# Side-chain replacements in a nanobody modelled against FliS

The site examined on FliS, a flagellar secretion chaperone from Spirochaetota, posed a mixed chemical problem. Its helices placed hydrophobic side chains beside charged ones, next to a loop with exposed backbone. A binder had to cover the greasy surface without leaving nearby polar groups buried and unpaired.

Target sequence: MSDAYTQYKETQILTASPAKLLLMLYDGAINAMESALAIMSDKTKYDKVNTHLIKAQDIIGELMSSINFDIKGELPQSLQSLYAYMLKKLMEGNFRKQKEPIQEVLKFMKDLRETWGIAAQQTGNLAPNTNNSQQVSSLNISG

Starting nanobody: DVQLQASGGGSVQAGGSLRLSCVASQNISDFYFVGWYRQVPGSQRERVALIYEDVTVYAGSVEGRFTISRDNAKNSIYLQMNNLKPEDSAVYYCRATRGGHYWGQGTQVTVSS

Backbone model:
Amino acid sequence: MSDAYTQYKETQILTASPAKLLLMLYDGAINAMESALAIMSDKTKYDKVNTHLIKAQDIIGELMSSINFDIKGELPQSLQSLYAYMLKKLMEGNFRKQKEPIQEVLKFMKDLRETWGIAAQQTGNLAPNTNNSQQVSSLNISG
Amino acid sequence: DVQLQASGGGSVQAGGSLRLSCVASQNISDFYFVGWYRQVPGSQRERVALIYEDVTVYAGSVEGRFTISRDNAKNSIYLQMNNLKPEDSAVYYCRATRGGHYWGQGTQVTVSS
């Protein structure tokens, strides 16, 4: 029936799922930090280091602004504090051109990315789960 | 320095449509995020729609009714608003993000019953 196919296509177009966007943002920030670290020892490339780290900061800021505080419990506030800590460490690392603060943030981001990827895989078999009442969907980046 | 010029607001009856436009003074493709936000007096600005790379995200209250798009050749971001409701009445702001947020001046949308 054409109506079911049409609804399926509209769902696919309209539901860039919160899980997909969340993972893309994490991957973007991770890639930006890795790009910065790769060239950070070269003083002639500090403008490019700055560009990469600002991209990572912009992405983490968007993640932080998208936290769903309607969820009960401490997780939203803890996640907000962690993102704020990451932003602070990236700014310190960029200002001092030190790798260690950036590597610390990168480890947090990779660990969280793995966690969200597992959660999205476990719930992502049910399309669409962007407005899912599960705790995973309430950590999403929907505004 | 980046400037965003928003337009297309106005008054419309419930069920009507409006298309908001936002023209950037620099290449819109250079920004990591582009989006639309709205604000009613006394409330915080809320995100309505956002583009990151090839992905769009909408506030739940507008999903299925609003469509964000961009046209890099025209340095423009659009918000097509269909089936408008009185609760959509607000000042709408475009925003572009790269090394900070750049905001348009806002355009008023008023939806009457």

Residues were numbered sequentially along each chain, without an antibody numbering scheme. All structures and effects were computed, and none was confirmed by experiment.

At the start, binder Phe33 in CDR1 and Tyr52, Val55 and Val57 in CDR2 covered the hydrophobic patch around target Leu21, Met24 and Leu25. Binder Arg47 and Arg95 formed salt bridges with target Glu62. Each design was built on the best one so far, called the reference, and compared with it.

## 1. Leu50Gly

On the model's evidence, Leu50Gly was a large loss for binding. Binder Leu50, in CDR2, had packed against target Glu62, and with glycine no reliable pose emerged. Removing the whole side chain may have cost packing and loosened the backbone.

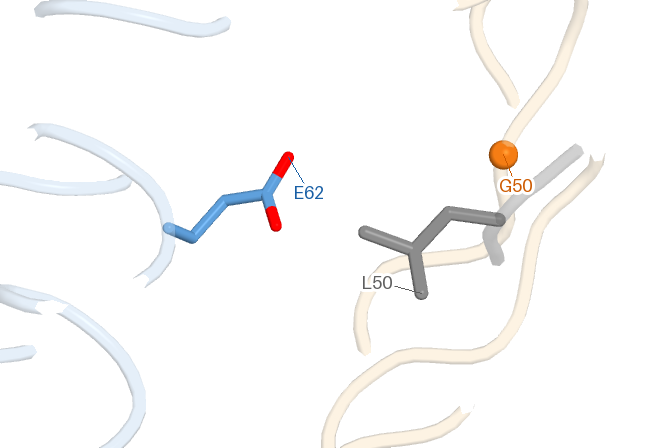
Leu50Gly near target Glu62, with the old side chain in gray, the new residue in orange and target residues in blue. Each close-up shows one of several predicted models, with close polar atoms joined by dashes; a bond that most other predictions lack is treated as absent in the text.

## 2. Leu50Ala

The Leu50Ala variant was predicted to bind about as well as the reference, which was retained. Alanine kept no steady target contact, and the pose shifted. Binder Phe33 lost target Ile59, while binder Gln44 gained hydrogen bonds to the backbone of target Ile67 and Phe69, and binder Thr56 gained a backbone bond with target Leu14. These may have offset the lost packing.

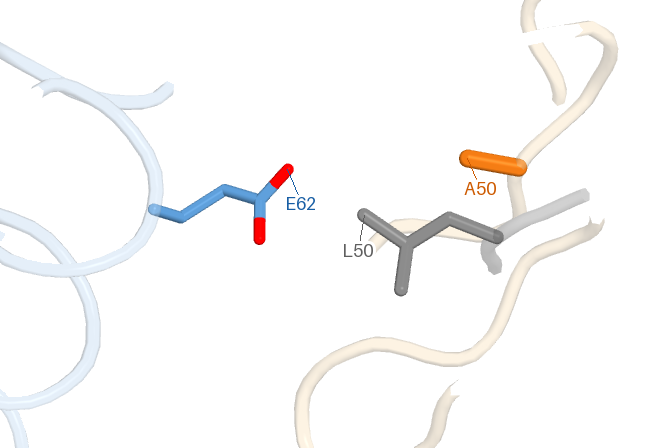
Leu50Ala near target Glu62.

## 3. Leu50Lys

According to the structural model, Leu50Lys decreased binding. Lysine might have paired with target Glu62, but it only grazed that residue, Leu21 and Ser66. It probably brought a charge into the interface without a salt bridge in return.

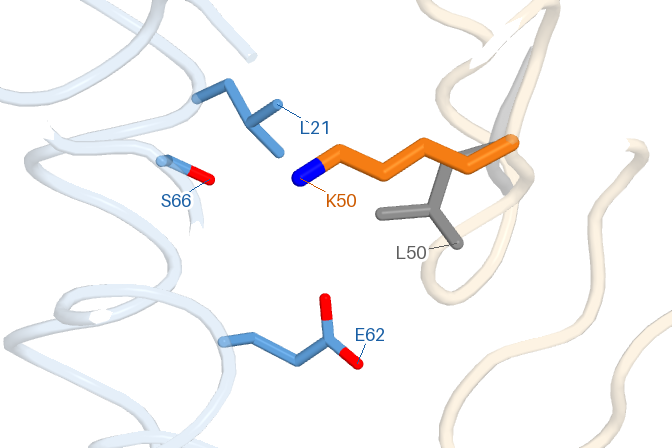
Leu50Lys with target Leu21, Glu62 and Ser66.

## 4. Val55Trp

Introduced into CDR2, Val55Trp impaired predicted binding. The binder's valine had rested against target Ala16, Leu21 and Met24, whereas the tryptophan variant could not be placed with confidence. The indole ring was probably too large for this space.

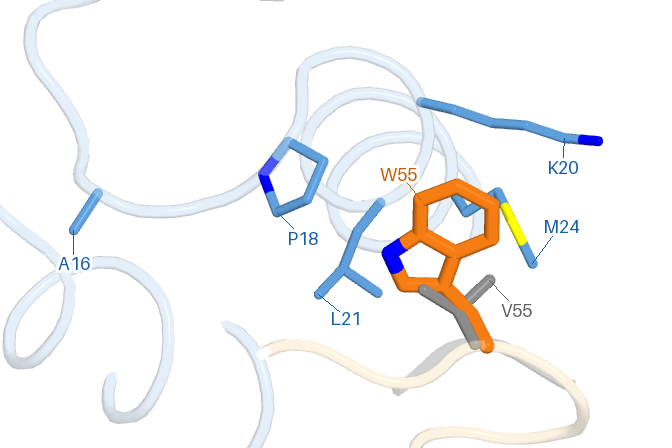
Val55Trp with target Ala16, Leu21 and Met24.

## 5. Tyr52Phe

Tyr52Phe made the nanobody a better binder in the prediction and became the reference. The CDR2 ring kept target Leu21, Met24 and Leu25 and added Ile59. Losing the hydroxyl probably suited these wholly nonpolar neighbours. Binder Thr56 also gained a backbone hydrogen bond with target Ala16, and binder Tyr58 packed against target Thr15.

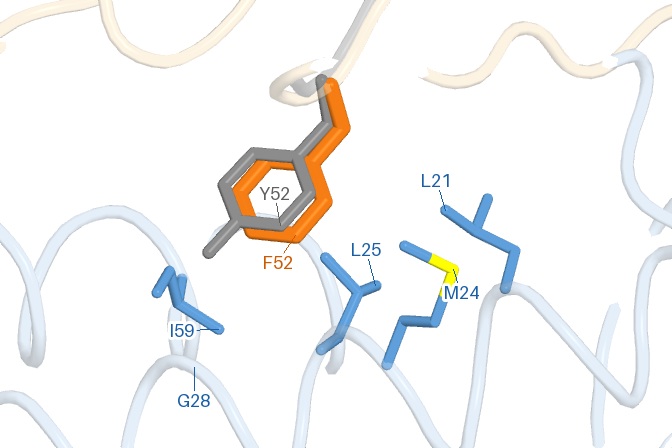
Tyr52Phe among target Leu21, Met24, Leu25 and Ile59.

## 6. Phe33Ile

In the computed comparison, Phe33Ile was a loss for binding. The CDR1 phenylalanine had spanned target Leu25, Asp58, Ile59 and Glu62, but isoleucine reached only Glu62. New contacts from binder Leu50, Val57 and Gly100 apparently did not make up for the ring's broad coverage.

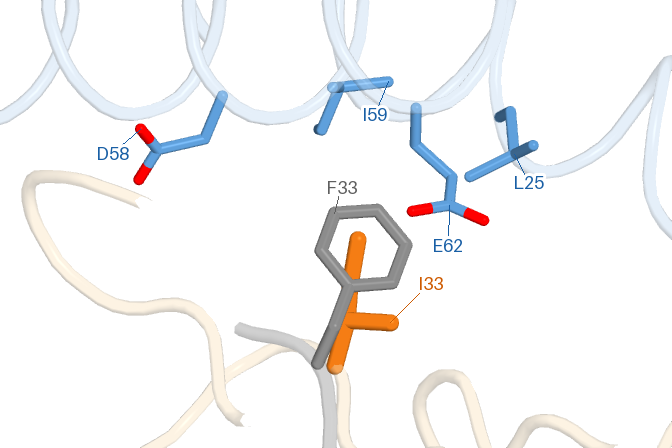
Phe33Ile with target Leu25, Asp58, Ile59 and Glu62.

## 7. Val55Ile

The Val55Ile variant was expected to bind far less avidly than the reference. Isoleucine kept valine's contacts with target Ala16 and Met24 and added Leu21, so the contacts did not explain the decline. Even one extra carbon may have strained the fit.

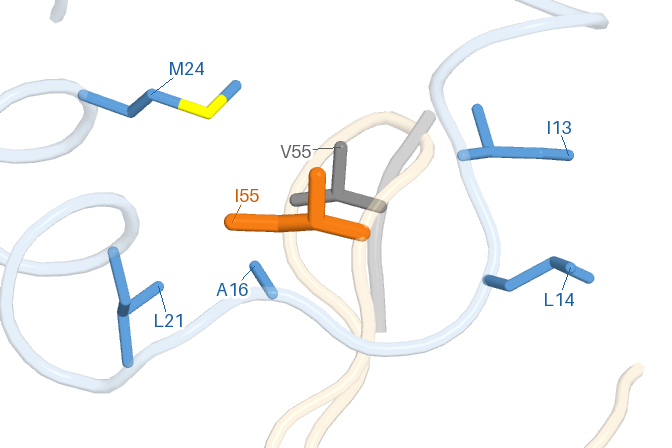
Val55Ile with target Ala16, Leu21 and Met24.

## 8. Asp54Val

The model indicated that Asp54Val reduced binding. Binder Asp54, in CDR2, had only brushed target Gln12, Ile13, Leu14 and Met24. Valine lay just as loosely against target Lys9, Gln12, Ile13 and Leu14, and these faint contacts gave no clear reason for the result.

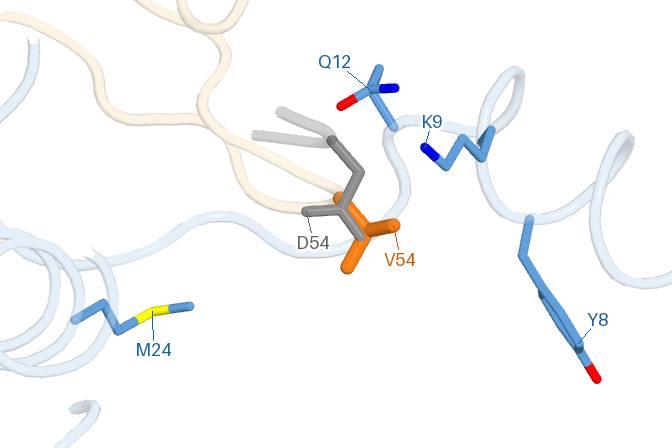
Asp54Val near target Lys9, Gln12 and Met24.

## 9. Thr97Arg

Placed in CDR3, Thr97Arg had essentially no effect on predicted binding and was not kept. Threonine had packed against target Asp58. Arginine did likewise, reached Gly61 and formed salt bridges with Asp58 and Glu62, while binder Leu50 lost its contact with Glu62. The charge pairs may have added little because two binder arginines already served Glu62.

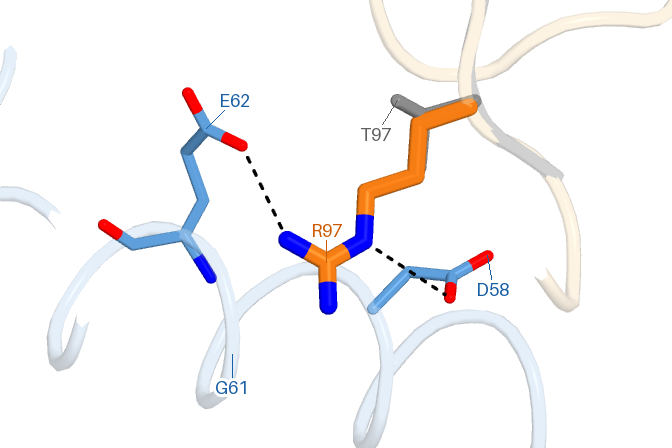
Thr97Arg with target Asp58, Gly61 and Glu62.

## 10. Phe52Ala

Phe52Ala made the modelled nanobody bind far worse. The binder's ring had covered target Leu21, Met24, Leu25 and Ile59, and without it the pose became uncertain. A methyl group presumably left most of this hydrophobic patch unfilled.

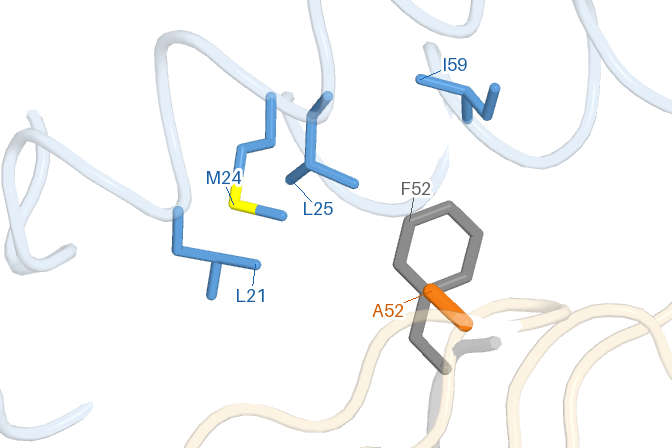
Phe52Ala with target Leu21, Met24, Leu25 and Ile59.

## 11. Val55Leu

Val55Leu amounted to a predicted loss for binding. Leucine kept target Met24 but exchanged Ala16 for Lys20 and Leu21. Like tryptophan and isoleucine, it was larger than valine, which suggested that added hydrophobic bulk fitted poorly here.

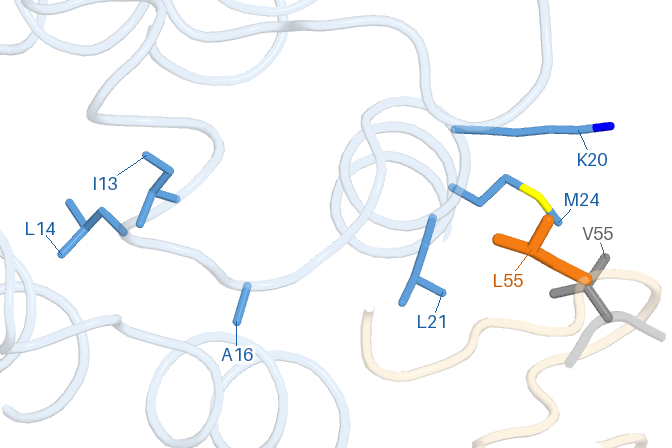
Val55Leu with target Ala16, Lys20, Leu21 and Met24.

## 12. Asp54Glu

The Asp54Glu variant was predicted to bind less avidly than the reference. Glutamate preserved the charge, but the binder residue's light contacts shrank to target Leu14 alone. Charge was thus apparently not enough to account for aspartate's advantage, and the cause remained unclear.

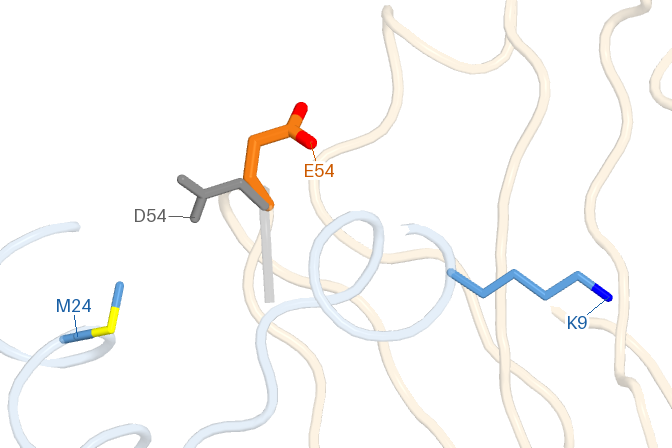
Asp54Glu near target Lys9 and Met24.

## 13. Val55Tyr and Gly99Ala

Val55Tyr and Gly99Ala together greatly decreased binding in the structural model, and no dependable pose was found. Binder Val55 had packed against target Ala16 and Met24, while the backbone of Gly99, in CDR3, had hydrogen-bonded to target Asp58. Crowding by tyrosine would match the earlier results at position 55, but the two effects could not be separated.

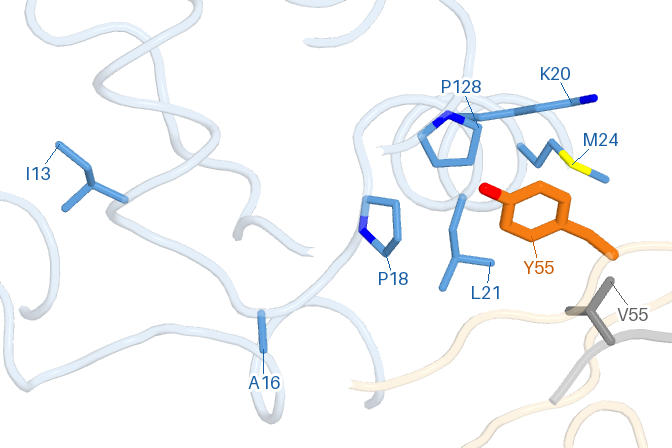
Val55Tyr with target Ala16, Lys20, Leu21 and Met24.

## 14. Phe52Met

Once introduced, Phe52Met severely impaired predicted binding. Methionine was also hydrophobic, yet it gave no trustworthy pose in place of the ring's packing against target Leu21, Met24, Leu25 and Ile59. The patch appeared to need a flat, rigid side chain as well as a nonpolar one.

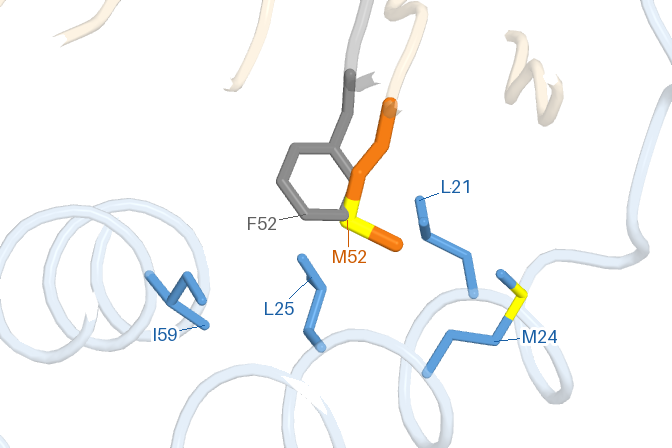
Phe52Met with target Leu21, Met24, Leu25 and Ile59.

## 15. Thr56Ala

Thr56Ala made the nanobody a far better binder by computation and became the reference. This CDR2 position kept its backbone hydrogen bonds with target Leu14 and Ala16 but lost the hydroxyl's bond to the Leu14 backbone. Binder Ile51 gained packing against target Ile13, and binder Glu53 lost a salt bridge with target Lys55. The smaller side chain may have let the target loop settle better, although the contacts did not fully explain so large a gain.

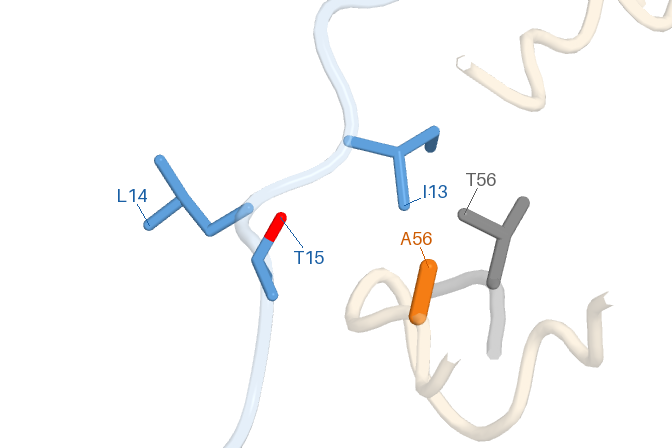
Thr56Ala beside target Ile13, Leu14 and Thr15.

## 16. Tyr32Thr and Asp54Tyr

Tyr32Thr with Asp54Tyr was a predicted gain for binding, and both were kept. In CDR1, Tyr32 had packed against target Lys55 and Asp58; threonine hydrogen-bonded to Asp58 and packed against Asp58 and Ile59. In CDR2, Asp54 had merely skimmed target Ile13 and Leu14, whereas Tyr54 formed a backbone hydrogen bond with Leu14. Either new bond could have helped, but neither replacement was tested alone.

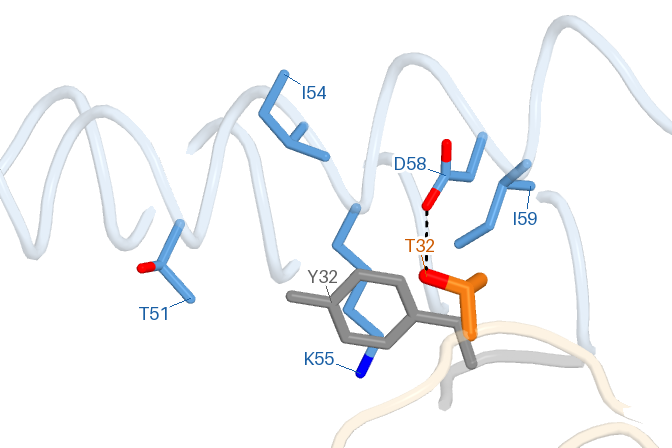
Tyr32Thr with target Lys55, Asp58 and Ile59.

## The resulting design

The best design carried Tyr32Thr, Tyr52Phe, Asp54Tyr and Thr56Ala. It had a confidently modelled interface and was predicted to bind far better than the starting nanobody.

Final sequence: DVQLQASGGGSVQAGGSLRLSCVASQNISDFTFVGWYRQVPGSQRERVALIFEYVAVYAGSVEGRFTISRDNAKNSIYLQMNNLKPEDSAVYYCRATRGGHYWGQGTQVTVSS

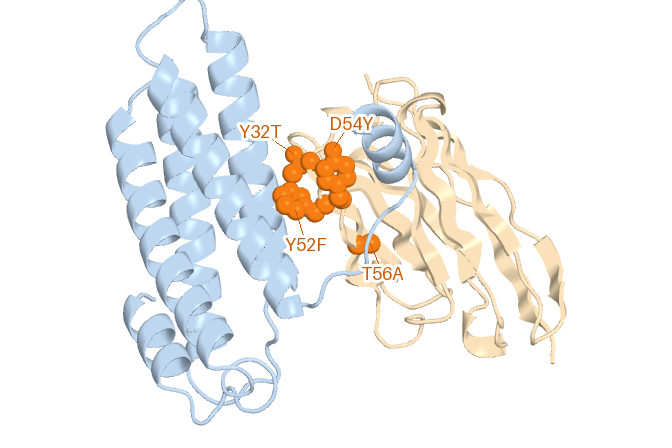
The final complex, with the target in pale blue, the binder in pale orange and the side chains that differ from the start as orange spheres.

## What the predictions favored

The predictions favored nonpolar aromatic rings over the target's hydrophobic patch: binder Phe52 against Leu21, Met24, Leu25 and Ile59, with binder Phe33 alongside. Along the target loop, they favored backbone pairing with Leu14 and Ala16, a small alanine at binder position 56 and a compact valine at 55. At the acidic edge, binder Arg47 and Arg95 paired with target Glu62, Leu50 packed against it, and Thr32 and the Gly99 backbone hydrogen-bonded to target Asp58. Thr32 and Tyr54 were supported only as a pair.

The changes to avoid, by these predictions, were nonaromatic side chains at binder positions 33 and 52, anything larger than valine at 55, glycine or lysine at 50, and valine or glutamate at 54. A further arginine at 97 offered no advantage despite its salt bridges.